# Reading a minibinder's interface with a PAC domain-containing protein

The target is a PAC domain-containing protein from Bilateria.

Target sequence: MAGGRRGLVAPQNTFLENIVRRSNDTNFVLGNAQIVDWPIVYSNDGFCKLSGYHRAEVMQKSSTCSFMYGELTDKETGGKVQQTFENYEMNSFEILMYKKNRMPVWFFVKIAPIRNEQDKVVLFLCTFSDITAFKQPIEDDSVKGWRDTEF

Starting binder sequence: MTERQRRRAEALAEIRELLEELLADEPDAPEIVQDLINVLASLRPESLEIVAGHFRAAIEARRRSQ

Backbone model:
Amino acid sequence: MAGGRRGLVAPQNTFLENIVRRSNDTNFVLGNAQIVDWPIVYSNDGFCKLSGYHRAEVMQKSSTCSFMYGELTDKETGGKVQQTFENYEMNSFEILMYKKNRMPVWFFVKIAPIRNEQDKVVLFLCTFSDITAFKQPIEDDSVKGWRDTEF
Amino acid sequence: MTERQRRRAEALAEIRELLEELLADEPDAPEIVQDLINVLASLRPESLEIVAGHFRAAIEARRRSQ
Repeated sequence: MAGGRRGLVAPQNTFLENIVRRSNDTNFVLGNAQIVDWPIVYSNDGFCKLSGYHRAEVMQKSSTCSFMYGELTDKETGGKVQQTFENYEMNSFEILMYKKNRMPVWFFVKIAPIRNEQDKVVLFLCTFSDITAFKQPIEDDSVKGWRDTEF
Repeated sequence: MTERQRRRAEALAEIRELLEELLADEPDAPEIVQDLINVLASLRPESLEIVAGHFRAAIEARRRSQ
């Protein structure tokens, strides 16, 4: 691959530049795709902050993040997440999961298998975005402002 | 001799340096770094460069939060 597309990119729109930077501050884990249950072998600071778990707590747990499922988590969606890993597929999901403090959060999860030269899947790269603000009803009661402070 | 082998070696060396910085405060950092490098070692150079990009973004995010 030719390395490519390196243009000199000046900031041309502060709003667009902020969106691009938020996208590049992804919250992610890497899972070992060659070990049963695809254990997490790395999680970045963003994922730890988003989930409320410390890195040591999530290491070796499944990259499906089923440890974050709870009462309101849709079981059918969880099953499709499992199938995506079992079939070594690229996919994405909107799924409600729980932070360590038990706060429910809607996550947009992207799952990407990463292959070696022999076309075998070696890793899963899983990225997470909090999309709760886009899923909640509009009326407000005691909804704090936290969902819209960074966008 | 081979350009792909050189790209792989350069990407893995960069990834090791990035991980050592990202995990500097972790008590098991050397083991975590080595286990990750072992898993990453067979990846295509293009894939290693993508993974390195995520680690670079993670360092930048950490600096902004300080």

All structures and binding outcomes here are computed estimates, and none has been measured.

## The binder's second and third helices

Problem: The starting design is our first incumbent, the best design so far. Its E31, in helix 2, has no lasting contact with the target. True or false: E31→Q would outperform it in predicted binding.

Solution: False, it is predicted to underperform, and the incumbent stays. Q31 makes no lasting contact either. The substitution removes a negative charge, but the contacts do not explain the decline.

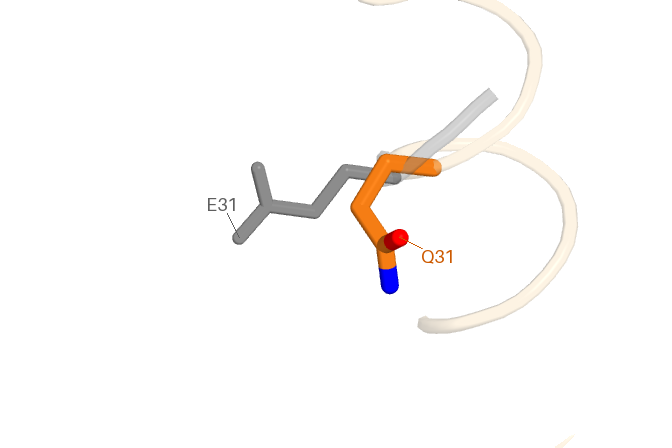
Close-up of E31→Q, with the old side chain gray and the new one orange; target residues, blue in these close-ups, are too distant to appear here. The close-ups each come from a single predicted structure, whose polar contacts are dashed; the text follows the consensus of the predictions, so the two can differ.

Problem: The binder's A61, in helix 3, just grazes the target's D25. Weaker or stronger: the binder with A61→N?

Solution: Weaker, by prediction, so A61 stays. N61 rests against the target's N24 and hydrogen-bonds to its backbone. Perhaps that bond fails to repay the loss of alanine, which favors a helix much more than asparagine does.

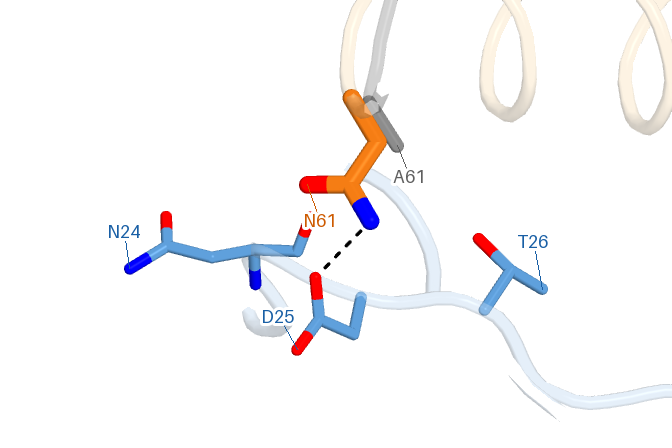
A61→N beside the target's N24, D25 and T26.

Problem: The binder's I32, in helix 2, lies against the target's M59. If we introduced I32→R, should we expect the binder to improve?

Solution: Yes, improvement is expected, and this variant becomes the incumbent. R32 has no steady partner on the target. Elsewhere, the binder's L40 gains contact with the target's L123, while its L23 loses contact with the target's R55. A polar residue may suit this position better, or the binder may settle a little differently.

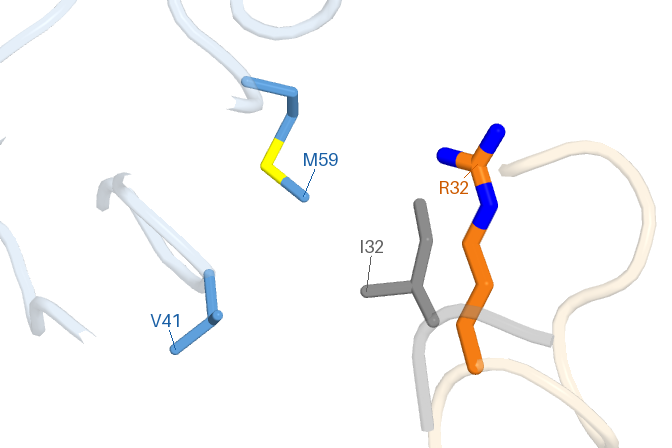
I32→R with the target's V41 and M59.

Problem: The binder's F55, in helix 3, nestles against the target's F28, L30 and Y42. If F55→H went into the binder, would the complex be more or less stable?

Solution: Far less stable, as modelled, and F55 is kept. The variant cannot be placed reliably on the target. Histidine retains a ring but is smaller and more polar, probably a poor match for this greasy, aromatic patch.

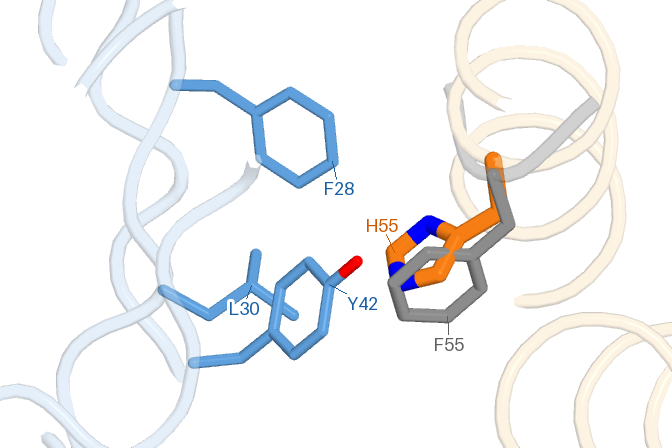
F55→H overlaid on the earlier pose, with the target's F28, L30 and Y42.

Problem: The binder's L43, in the loop after helix 2, touches the target's I114 and V122, while its F55 covers the target's F28, L30 and Y42. Is L43→I + F55→I harmful or helpful?

Solution: Very harmful, the prediction suggests, and neither substitution is kept. No trustworthy binding arrangement emerges. Both new side chains are hydrophobic, so shape likely matters too: isoleucine branches close to the backbone and lacks phenylalanine's broad face. This round cannot divide the blame between them.

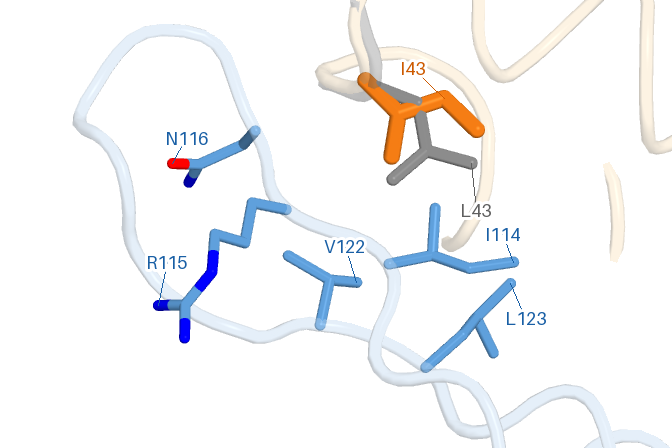
L43→I from the paired substitution, overlaid on the earlier pose with the target's I114, R115, N116, V122 and L123.

## Around the target's E117

Problem: The binder's R8, in helix 1, forms a salt bridge with the target's E117. True or false: R8→H would beat the incumbent in predicted binding.

Solution: False, the two are predicted to tie, and the incumbent stays. H8 has no lasting target contact, and the binder's L40 loses touch with the target's L123. The bridge may be dispensable because the binder's R4 still pairs with E117.

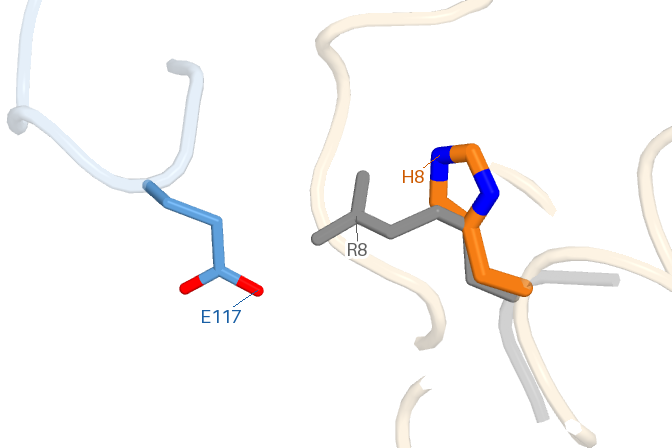
R8→H near the target's E117.

Problem: The binder's loop residue R44 hydrogen-bonds to the backbone of the target's N116, leans on N116 and E117, and forms a salt bridge with D119. Weaker or stronger: the binder with R44→Y?

Solution: Much weaker, by prediction, so R44 stays. The variant has no dependable placement on the target. Arginine offers reach, hydrogen-bond donors and a positive charge, a combination that seems to suit this acidic loop and that tyrosine cannot reproduce.

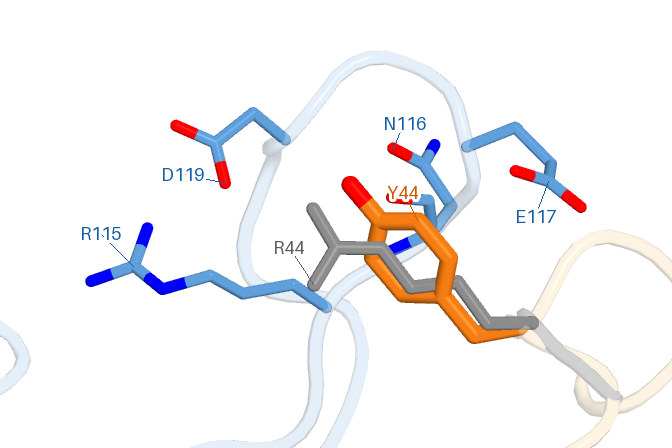
R44→Y overlaid on the earlier pose, with the target's R115, N116, E117 and D119.

Problem: The binder's R44 engages the target's N116, E117 and D119, while its A58, in helix 3, only brushes the target's F28 and N44. If we introduced R44→Y + A58→Y, should we expect improvement?

Solution: No, expect a steep decline, leaving the incumbent in place. The binder is modelled in a different position, where neither tyrosine holds a steady target contact. R44→Y alone was already very damaging, so we learn little about A58→Y except that it offers no rescue.

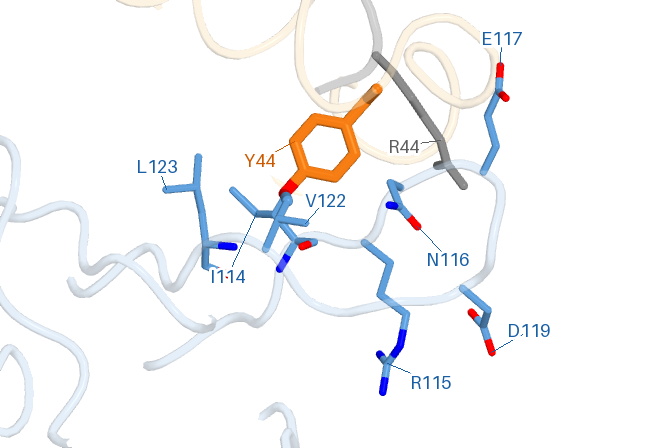
R44→Y from the paired substitution, with the target's I114, R115, N116, E117, D119, V122 and L123.

## Around the target's Y42

Problem: The binder's L36, in helix 2, sits against the target's V41 and Y42. With L36→Q, would the complex be more or less stable?

Solution: Much less stable, as computed, and L36 is retained. No convincing bound arrangement is found. Glutamine is roughly leucine's size, but its amide needs hydrogen-bond partners that this largely nonpolar spot probably cannot supply.

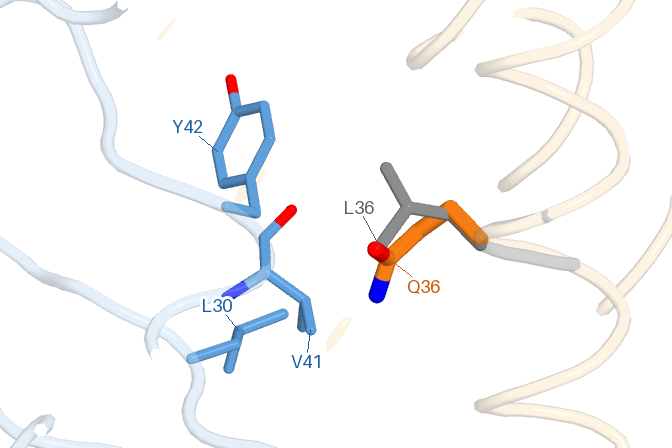
L36→Q overlaid on the earlier pose, with the target's L30, V41 and Y42.

Problem: The binder's L22, in helix 1, skims the target's Y42, and its R44 grips the target's N116, E117 and D119. Is L22→R + R44→L harmful or helpful?

Solution: Harmful, going by the prediction, so the incumbent stands. R22 gains a salt bridge with the target's D45 and a hydrogen bond to its R55 involving the backbone. L44 merely rests on the target's E117, and the binder's R4 and R8 lose their bridges to that residue.

The binder's L36 also shifts from the target's V41 to L30, its V39 meets the target's V122, and its S42 forms a backbone-to-backbone hydrogen bond with the target's E117. Losing R44's polar interactions plausibly outweighs these gains, although neither substitution is tested alone.

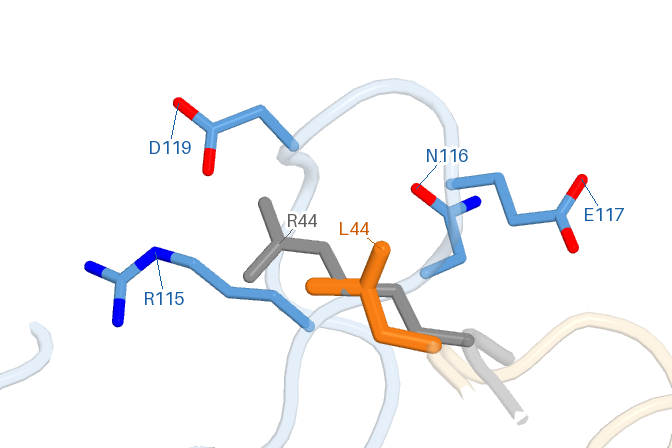
R44→L from the paired substitution, with the target's R115, N116, E117 and D119.

Problem: Return to the binder's L36, against the target's V41 and Y42. True or false: L36→F would outperform the incumbent in predicted binding.

Solution: False, it is predicted to do far worse, and leucine stays. This variant cannot be positioned with any certainty. Phenylalanine is hydrophobic but bulkier and more rigid. Together with the glutamine result, this suggests a site that selects for both nonpolar chemistry and fit.

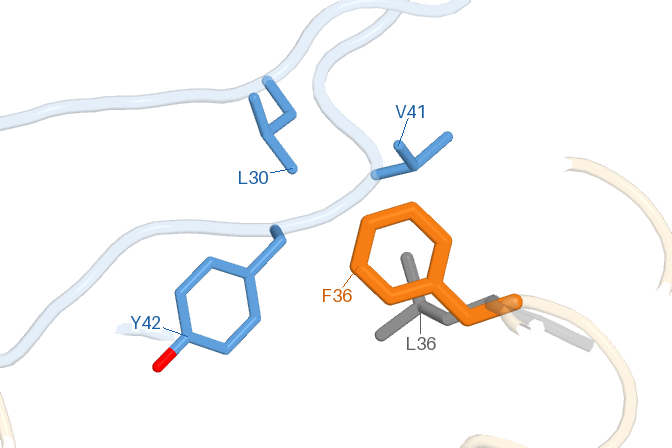
L36→F overlaid on the earlier pose, with the target's L30, V41 and Y42.

## The binder's helix surfaces and the target's F28 patch

Problem: The binder's A29, near the start of helix 2, has no steady target contact. Weaker or stronger: the binder with A29→P?

Solution: Stronger, by prediction, and A29→P joins I32→R in the new incumbent. P29 has no steady contact either, and the binder's L19 loses touch with the target's Y42, so the contacts do not explain the gain. Proline often fits the beginning of a helix and may steady the local backbone.

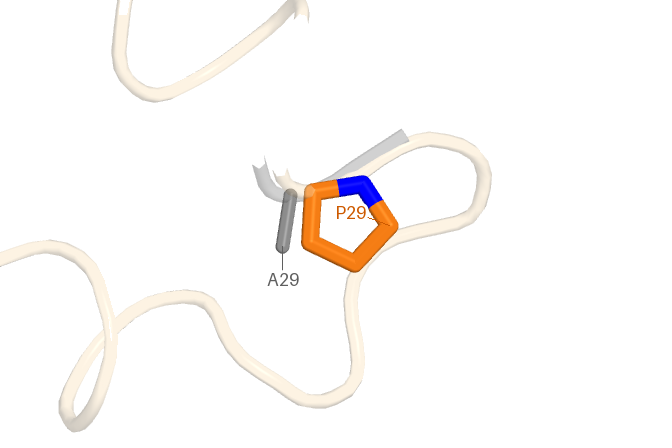
A29→P, with no target residue near enough to draw.

Problem: The binder's A11, in helix 1, makes no lasting contact with the target. If we introduced A11→L, should we expect the binder to improve?

Solution: No, expect no meaningful change, so A11 stays. L11 also lacks a target partner. The binder's R8, L19 and E26 gain interactions with the target's E117, Y42 and R55, respectively, while its L36, L40 and L43 lose those with the target's V41, L123 and V122. These shifts may roughly cancel.

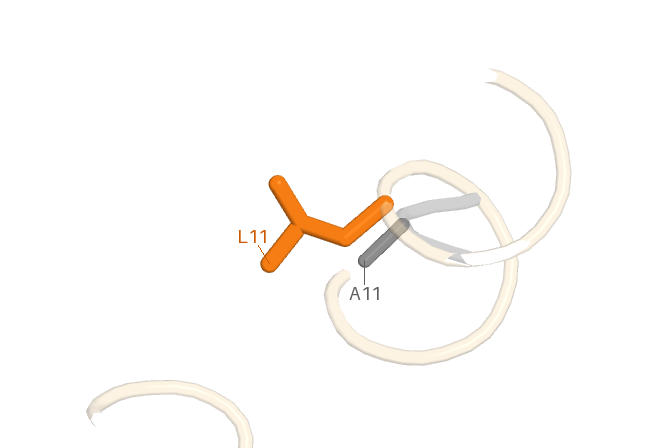
A11→L, with no target residue in drawing range.

Problem: The binder's R32, in helix 2, has no steady partner on the target. If R32→Q went into the binder, would the complex be more or less stable?

Solution: About equally stable, as modelled, so the incumbent holds. Q32 hydrogen-bonds to the target's R55, and the binder's R62 no longer sits near that like-charged residue. Both changes look favorable, yet bring no clear gain. Position 32 apparently accepts a polar side chain with or without a charge.

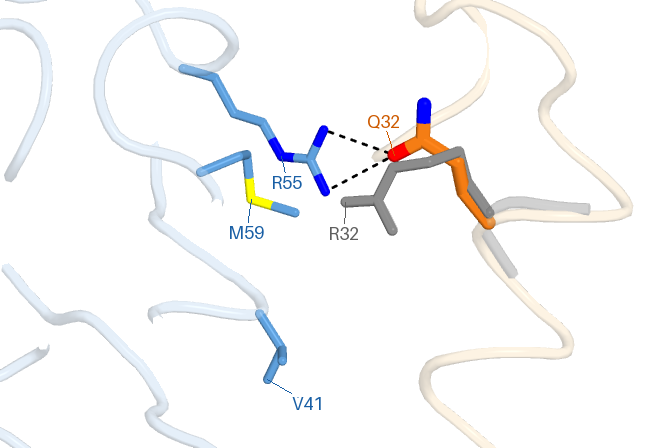
R32→Q with the target's V41, R55 and M59.

Problem: Neither P30 nor R32, both in the binder's helix 2, holds a lasting target contact. Is P30→R + R32→Q harmful or helpful?

Solution: Helpful, the prediction suggests, and both substitutions enter the incumbent. Q32 again hydrogen-bonds to the target's R55, and the binder's R62 again sits clear of it. Since R32→Q alone tied, P30→R appears to make the difference, by itself or in concert with Q32. R30 has no steady target contact, so the effect may be indirect, perhaps through relaxing the helix after P29.

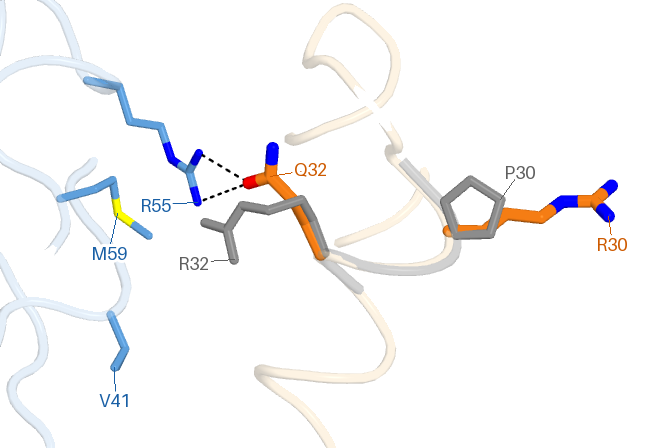
R32→Q and P30→R with the target's V41, R55 and M59.

Problem: The binder's H54, in helix 3, lies against the target's F28 and L125. True or false: H54→I would outperform the incumbent in predicted binding.

Solution: False, it is predicted to underperform, and H54 stays. I54 keeps the target's F28 but trades L125 for I19, and the binder's I50 reaches the target's L16. Meanwhile, the binder's L40 loses the target's L123, and its R44 loses both packing and hydrogen bonding with the target's N116. The new hydrophobic contacts may draw the binder away from more useful ones.

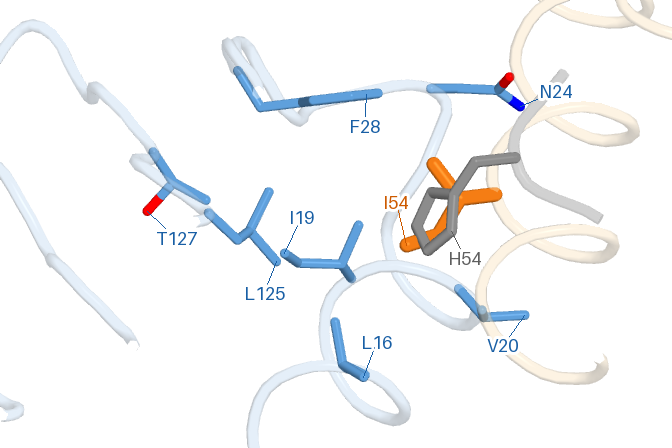
H54→I with the target's L16, I19, V20, N24, F28, L125 and T127.

## What the target asks of a binder

The best design carries A29→P + P30→R + I32→Q. It is predicted to bind far better than the starting design, with a confidently modelled interface.

Final binder sequence: MTERQRRRAEALAEIRELLEELLADEPDPREQVQDLINVLASLRPESLEIVAGHFRAAIEARRRSQ

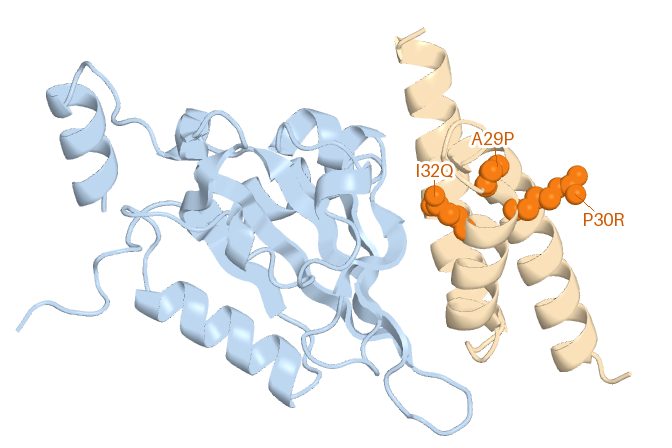
The whole final complex, with the target pale blue, the binder pale orange and side chains that differ from the start as orange spheres.

The predictions favor a closely fitted hydrophobic center: the binder's F55 against the target's F28, L30 and Y42, and its L36 against the target's V41 and Y42. They disfavor polar replacements at either position and extra bulk at 36. The binder's L19, L23, L40 and L43 extend this nonpolar surface, though none is tested alone. At 54, histidine is preferred to isoleucine.

At the target's acidic loop, the predictions favor keeping the binder's R44, which reaches the N116 backbone and D119; every variant lacking it fares worse. The binder's R8 appears more expendable. Other modelled salt bridges join the binder's R4, E26 and R62 to the target's E117, R55 and D45, respectively.

Beyond these anchors, the predictions favor proline at binder position 29, a polar residue at 32, and arginine at 30 alongside Q32, while retaining E31 and A61. They give little support to adding a hydrogen bond for its own sake, or to gaining new contacts at the expense of the anchors.